Fitting a nanobody to a HigA antitoxin

A binder at this site had to cover exposed phenylalanine, leucine and methionine side chains while accommodating the glutamates beside them. Burying nonpolar surface is generally favorable, but burying a charge without a partner is costly. The target was a bacterial addiction module antidote protein of the HigA family.

Target sequence: MRLPTHRAPTSPGEMLKEEFLEPFELTQAELSRRMRVTPRVVNEICQGKRAITPRTAILLSDVLGTQPDFWLHCRLKWDLWHEYKRMKRKIA

Starting nanobody: QVKLEESGGGLVQAGGSLRLSCAASGRTSSIIYVGWFRQTPGKERELVAAIFSYRGITHYADSVKGRFTISRDNAKSTVYLQMNSLKPEDTAVYYCAAFGSDDYGRYWGPGTQVTVSS

Predicted starting complex, target first:
């Protein structure tokens, strides 16, 4: 794992908004409808207020076409980076 | 690293057809989706069509639905855009782009000009 000493990785919410919703012209409302979740779930993920769970990763992937572990890996990088920052440590 | 090379652009009369090809090389196993984008002067690039590696799910811009078809040949690491019933408003530079899982980067080809005359 490379040291993240200079910047945070892309958050799951930023990834969803910028690499999927925006270029595919897919609204949060339409994504939530296709996932069969409330719009609040998608909105909170996009805002970084809700973590992507294994269930949500599967639902996102069913709609978007990603492998479910893509979302979980994105979350892992984000959570680990912030935890190291919170503990005031660096990763080799 | 993924490198993309487009081909198949050119001049065609309205109502005609073209097939664009996007050949990928390098770490192609990390590609999550390949998309065709187009750009006219003074405007931002817009997605035309995309195809996902995992399940082959496709997405099309409303302006091209029913006229354009994206497909892929995994053996050749090549993605195609079949463009039928072309209109003058389809005139643009068409770019192939790949979104990869390794660095969450988007890789672009150099682009190919498509010109549709009336």
């Amino acid at each position: 794992m490379r040291l993240p000493t200079h910047r945070a990785p892309t958050s799951p919410g930023e990834m969803l908004k910028e690499e999927f919703l925006e270029p595919f012209e897919l609204t949060q409302a339409e994504l939530s409808r296709r996932m069969r979740v409330t719009p609040r779930v998608v909105n909170e993920i996009c805002q970084g207020k809700r973590a992507i769970t294994p269930r949500t990763a599967i639902l996102l992937s069913d709609v978007l076409g990603t492998q479910p572990d893509f979302w979980l890996h994105c979350r892992l990088k984000w959570d680990l980076w912030h935890e190291y920052k919170r503990m005031k440590r660096k990763i080799a | 690293q993924v490198k993309l090379e487009e081909s198949g652009g050119g001049l065609v009369q309205a109502g005609g057809s073209l097939r664009l090809s996007c050949a990928a090389s390098g770490r192609t196993s990390s590609i999550i989706y390949v998309g065709w984008f187009r750009q006219t002067p003074g405007k931002e690039r817009e997605l035309v069509a995309a195809i996902f590696s995992y399940r082959g799910i496709t997405h099309y811009a409303d302006s091209v639905k029913g006229r354009f078809t994206i497909s892929r040949d995994n053996a050749k690491s090549t993605v195609y855009l079949q463009m039928n019933s072309l209109k003058p408003e389809d005139t643009a530079v068409y770019y192939c782009a790949a979104f990869g899982s390794d660095d969450y980067g988007r890789y672009w080809g150099p682009g190919t000009q498509v010109t549709v005359s009336s």

All structures and outcomes were computed, so each verdict reflects a model's judgment of the interface and no experiment. Numbering runs sequentially along each chain, without an antibody scheme. Every edit was made in the binder and compared with the best design so far, called the template.

1. In Y33R+I57V, CDR1 lost Tyr33, which had packed on target Phe20 and Phe24 and hydrogen-bonded to the Glu19 backbone. Ile57 in CDR2 had touched target Gly65. The variant ranked far worse. Val57 kept its contact and Arg33 added a salt bridge to Glu19, but binder positions 33 and 99 both left Phe20. The charge pair probably could not repay the lost packing.

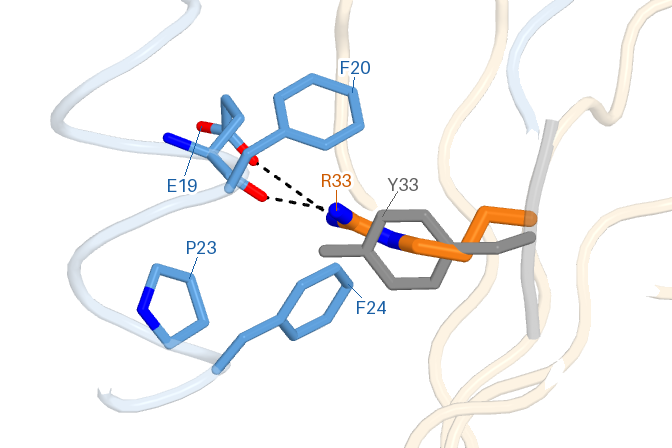
Y33R is shown near target Glu19, Phe20 and Phe24, with the old side chain gray, the new one orange and the target blue. Each close-up shows one of several predicted models, with close polar atoms joined by dashes; only those that persist from model to model count as bonds in the text.

2. F52V+F99M+R106L changed three contacting residues. Phe52 in CDR2 had spanned target Phe20, Phe24, Leu64, Gly65 and Thr66. In CDR3, Phe99 had covered target Met15, Glu19, Phe20 and Phe70, and Arg106 had paired with Glu19. The result was inferior by the score. Val52 missed Phe20 and Leu64, Met99 missed Met15, and the salt bridge vanished. Any of these losses could have mattered.

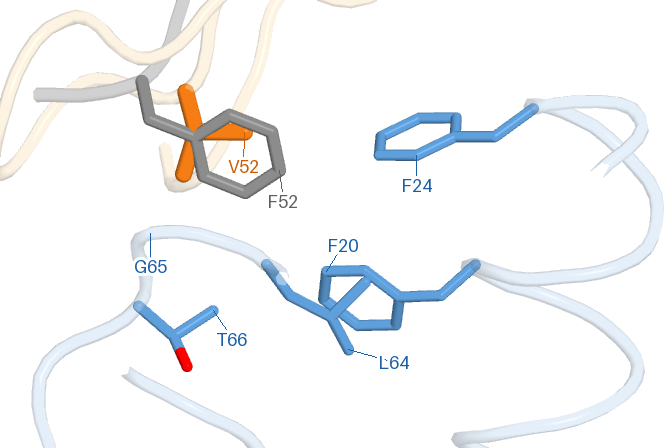
F52V is shown with target Phe20, Phe24 and Leu64.

3. Y54F+R55H altered CDR2, where Tyr54 had rested on target Thr66 and Gln67 and Arg55 had formed a salt bridge with Asp62. The pair was predicted to be harmful. Phe54 kept only Gln67, and His55 found no stable partner, plausibly because histidine is shorter and mostly uncharged.

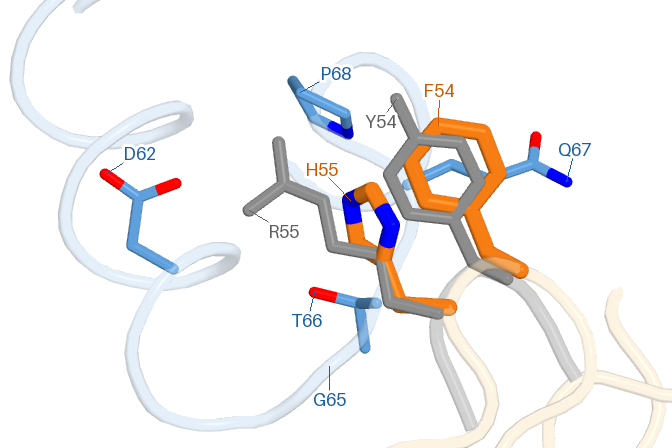
Y54F+R55H is shown with target Asp62, Thr66 and Gln67.

4. Y33I+F52M replaced two rings that had each lain against target Phe20 and Phe24. By the model, this variant was less likely to bind. Ile33 retained only Phe20, and Met52 only Phe24 and Gly65. Being nonpolar was apparently insufficient without the breadth of the rings.

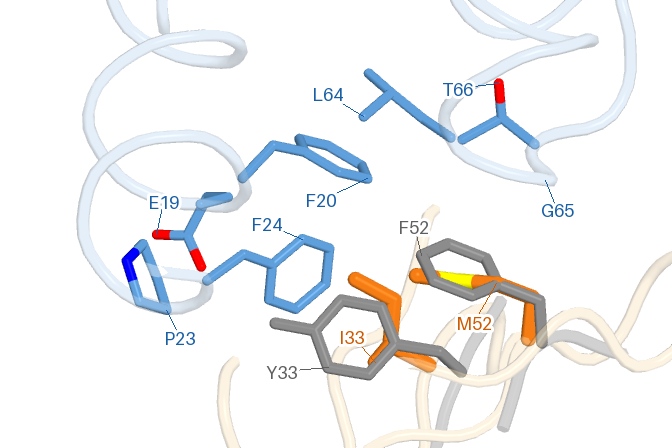
Y33I+F52M is shown with target Phe20, Phe24 and Gly65.

5. Y33L+F99V put aliphatic side chains in place of two aromatics that had shared target Glu19 and Phe20. It ranked far worse. The model could not place the binder reliably, so new contacts could not be read. Shrinking both residues may have left too little to cover Phe20.

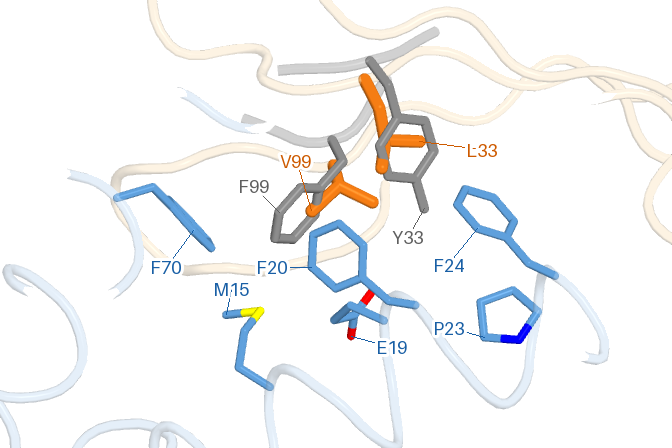
Y33L+F99V is shown with target Glu19, Phe20 and Phe70.

6. I32T+A50G trimmed Ile32 in CDR1, which had touched target Phe70, and Ala50 in CDR2, which had touched Phe24. These edits were expected to hurt. Thr32 shifted to Phe20 and Thr66, while Gly50 only grazed Phe24. Even a methyl group may have been useful filling there, although its effect was not isolated.

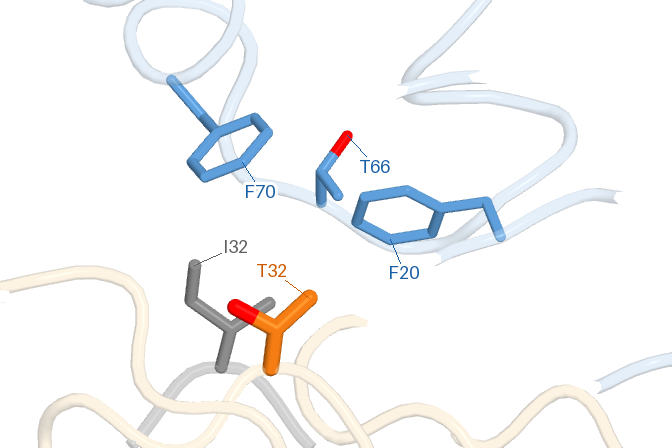
I32T is shown with target Phe20, Thr66 and Phe70.

7. V34I+G105Y enlarged one residue in CDR1 and one in CDR3, neither in steady contact with the target. The variant ranked better and became the template. The new side chains made no steady contact either. Binder Ser101 gained target Phe70, but Tyr33 lost its hydrogen bond and Phe20, and Leu47 lost Pro23. The contacts did not explain the gain, which may have involved loop shape.

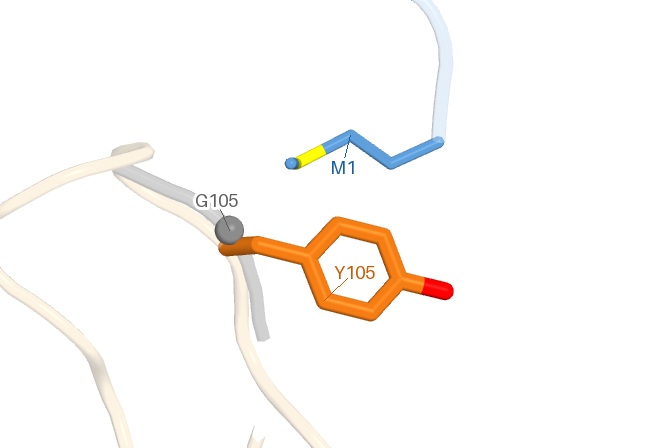
G105Y is shown with target Met1.

8. D102S+D103W removed two CDR3 carboxylates. Asp102 had brushed target Lys77, and Asp103 had lacked a steady partner. The score judged the result inferior. Trp103 reached target Arg2, but Ser102 made no lasting contact and binder Ser101 left Phe70. The bulky indole may have displaced the loop.

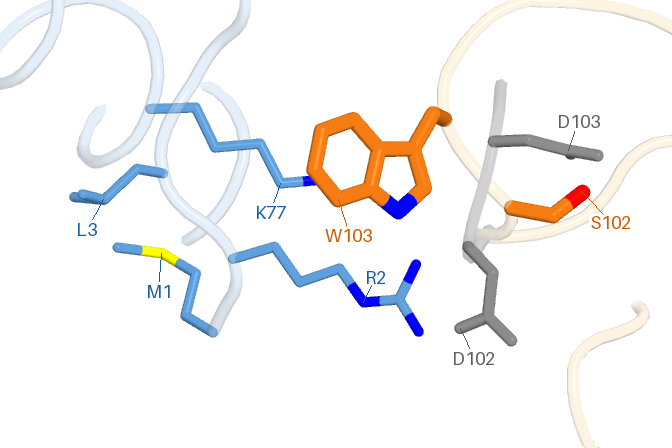
D102S+D103W is shown with target Arg2 and Lys77.

9. I32V+G100A+Y104Q came next. Ile32 had touched target Phe70, Gly100 had made no steady contact, and Tyr104 had packed on target Met15, Phe70, Cys74 and Lys77. The combination was predicted to be helpful and was carried forward. Val32 kept Phe70, and Ala100 remained out of contact. Gln104 packed on target Thr10 and Met15 and hydrogen-bonded to the Thr10 backbone. That bond or a stiffer loop could have contributed, but no edit was tested alone.

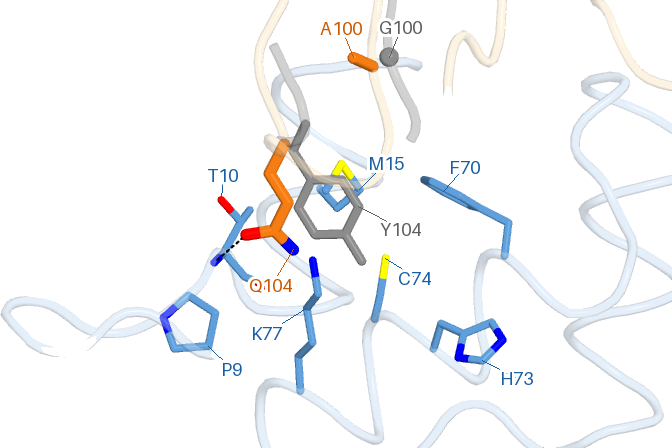
G100A+Y104Q is shown with target Thr10, Met15, Phe70 and Lys77.

10. F52M+F99K+Q104P replaced both binder phenylalanines on target Phe20, along with the glutamine bonded to Thr10. The model rated binding much less likely. Met52 lost Phe20 and Leu64, Lys99 lost Phe20 and Phe70, and Pro104 could not donate the hydrogen bond. Uncovering Phe20 and bringing a charge near it were likely costs.

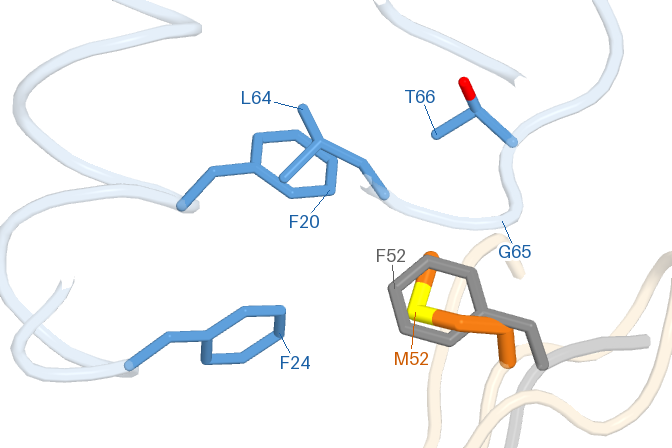
F52M is shown with target Phe20, Phe24 and Leu64.

11. In Y33K+F52Y+Y54S, the outgoing Tyr33 had touched target Phe24, Phe52 had bridged the two target phenylalanines and residues 64 to 66, and Tyr54 had covered Thr66, Gln67 and Pro68. The ranking was far worse. No dependable binding arrangement emerged, perhaps because all three edits added polarity or removed packing surface.

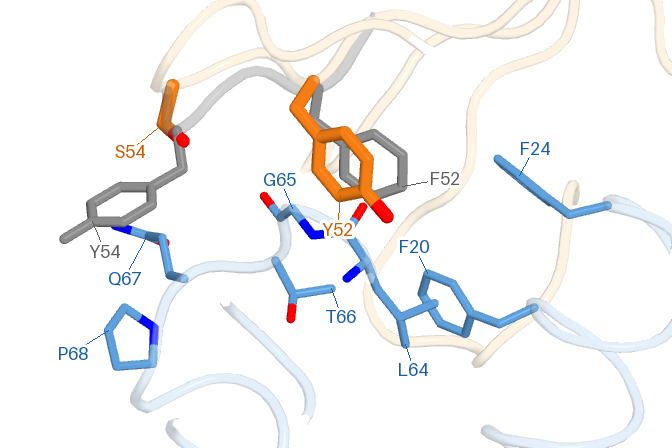
F52Y+Y54S is laid onto the template's pose beside target Phe20, Phe24 and Leu64 to Pro68.

12. F52A+Y54L+I57Y reworked the CDR2 residues that had together covered target Phe20, Phe24 and Leu64 through Pro68. It was expected to hurt badly. Ala52 reached only Gly65, and Leu54 only Gly65 and Gln67. Tyr57 hydrogen-bonded to the target Asp62 backbone, which probably could not offset the space vacated by the Phe52 ring.

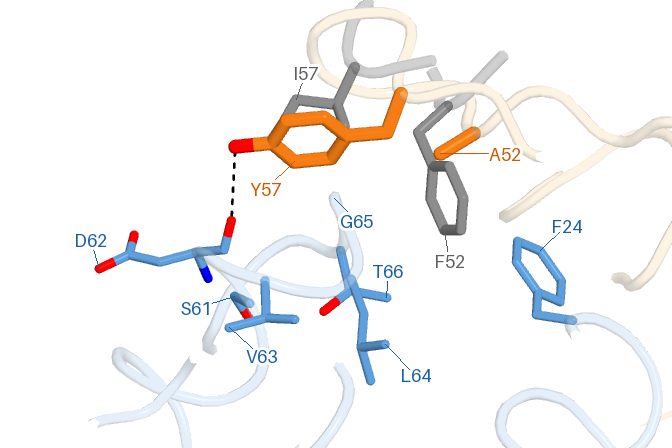
F52A+I57Y is shown with target Phe24, Asp62 and Gly65.

13. Y33W+F52Y+R106M enlarged the two rings on target Phe24 and removed an arginine that had paired with Glu19 and touched Pro23. This variant was far inferior by the score. Trp33 and Tyr52 both packed on Phe20 and Phe24 and made backbone hydrogen bonds, so their contacts offered little explanation. Met106 lost the salt bridge, and binder His59 lost its hold on target Leu64. Those losses, or crowding by the larger rings, may have been responsible.

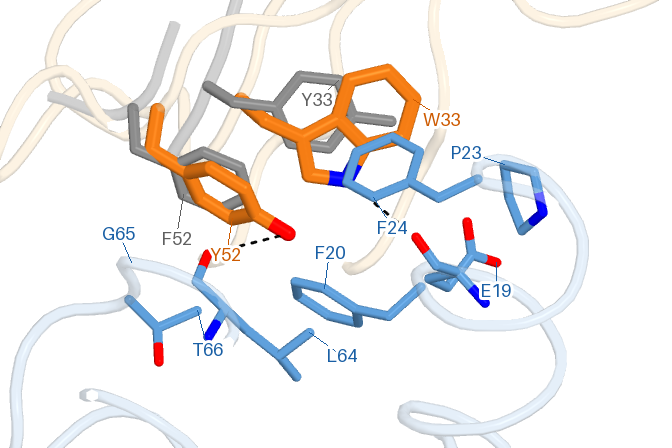
Y33W+F52Y is shown with target Glu19, Phe20, Phe24 and Leu64.

14. F99L+Y105L introduced two leucines into CDR3. Phe99 had covered target Met15, Glu19, Phe20 and Phe70, whereas Tyr105 had no regular partner. The variant ranked better and became the template. Leu99 kept all but Phe70, and Leu105 skimmed target Arg7. Binder Tyr33 regained its Glu19 backbone bond and Leu47 returned to Pro23, suggesting that the interface had settled differently. Position 99 evidently did not require a ring.

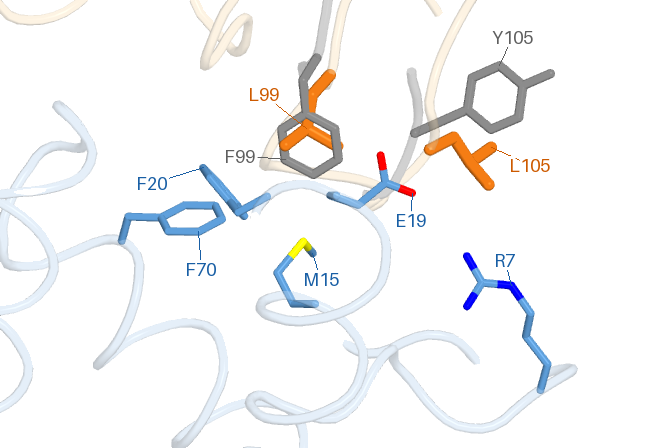
F99L+Y105L is shown with target Arg7, Met15, Glu19 and Phe20.

15. I57Y+L105A changed two lightly engaged residues, Ile57 on target Gly65 and Leu105 near Arg7. The pair was predicted to be harmless but no improvement, so the template stayed. Tyr57 packed on target Leu64 and Gly65 and bonded to the Val63 backbone, while Ala105 lost contact. Either both positions were tolerant or the effects cancelled.

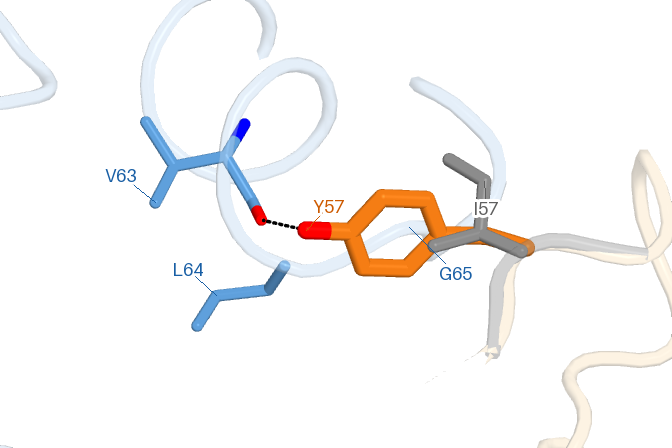
I57Y is shown with target Val63, Leu64 and Gly65.

16. Y33N+F52G+Q104Y removed the two rings on target Phe20 and Phe24 and swapped the glutamine at Thr10 back to tyrosine. Binding became far less likely, by the model. Asn33 and Gly52 hardly reached the target. Tyr104 recovered its old contacts and bonded to the target Cys74 backbone. Since earlier templates had carried Tyr104, the missing rings were the likelier cause.

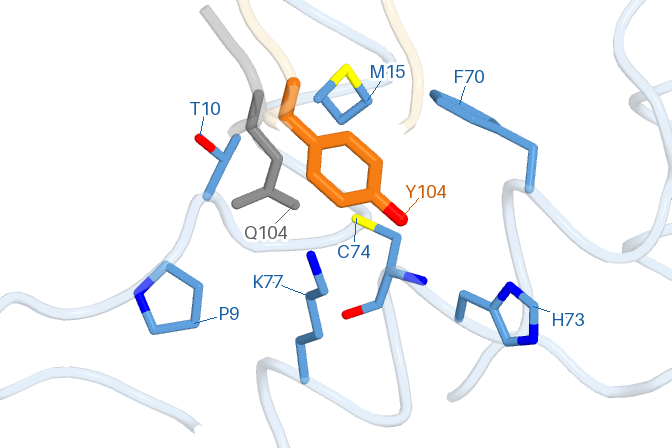
Q104Y is shown with target Thr10, Met15, Phe70, Cys74 and Lys77.

17. Y33L+D102F replaced Tyr33, with its contacts to target Glu19, Phe20 and Phe24, and Asp102, whose backbone had bonded to target Lys77. The variant ranked worse. Phe102 preserved that bond, which needs no particular side chain, but Leu33 kept only Phe20. The tyrosine's lost contacts were a plausible cause, as was removing a negative charge near the lysine.

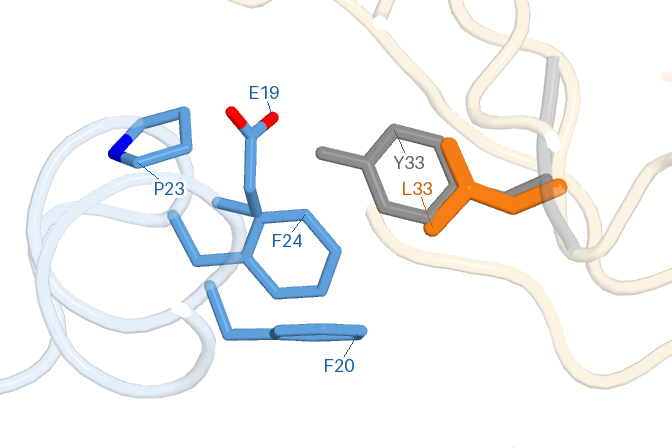
Y33L is shown with target Glu19, Phe20 and Phe24.

18. H59G+L99G deleted the side chains of His59 in CDR2, on target Phe24, and Leu99, on Met15, Glu19 and Phe20. The edits were predicted to be very harmful. The binder's position became uncertain, probably because two glycines removed packing and loosened both loops.

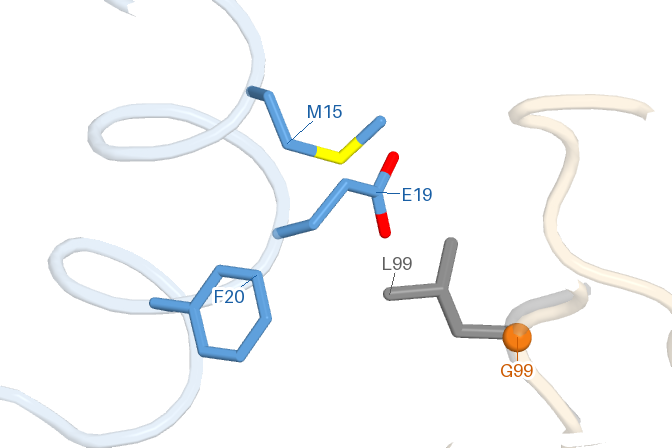
L99G is laid onto the template's pose beside target Met15, Glu19 and Phe20.

The best design was variant 14, which carried I32V+V34I+F99L+G100A+Y104Q+G105L relative to the start. It ranked far better than the starting nanobody, and its predicted interface was confident.

Final sequence: QVKLEESGGGLVQAGGSLRLSCAASGRTSSIVYIGWFRQTPGKERELVAAIFSYRGITHYADSVKGRFTISRDNAKSTVYLQMNSLKPEDTAVYYCAALASDDQLRYWGPGTQVTVSS

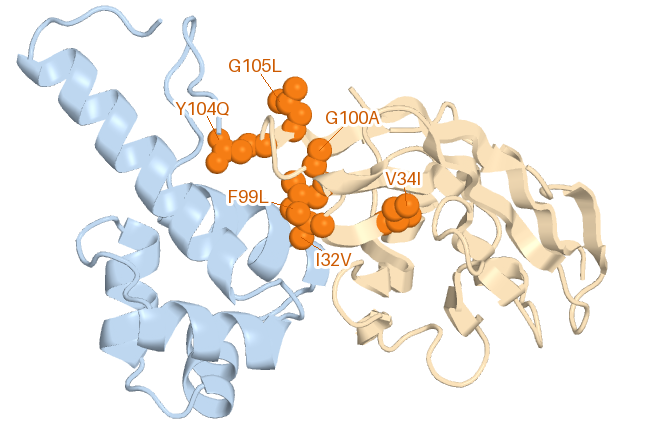
The final complex is shown with the target pale blue, the binder pale orange and the side chains that differ from the start as orange spheres.

The predictions favored a binder that covered target Phe20 and Phe24 with Tyr33 and Phe52, supported on Phe24 by Leu47, Ala50 and His59. Every variant that replaced either ring ranked lower, even with another aromatic, although each carried other edits too. Position 99 suited a substantial nonpolar side chain against target Met15 and Phe20, with leucine in the best design. Around this core, the favored binder placed Val32 on target Phe70, Tyr54 along Thr66 to Pro68, Gln104 at the Thr10 backbone and Arg106 against Glu19. Binder positions 57 and 105 appeared more permissive.

The predictions argued against charged or very small residues at binder positions 33 and 99, against shrinking Phe52, and against giving up the Arg106 salt bridge. New hydrogen bonds or charge pairs did not rescue variants that had lost packing on the two target phenylalanines.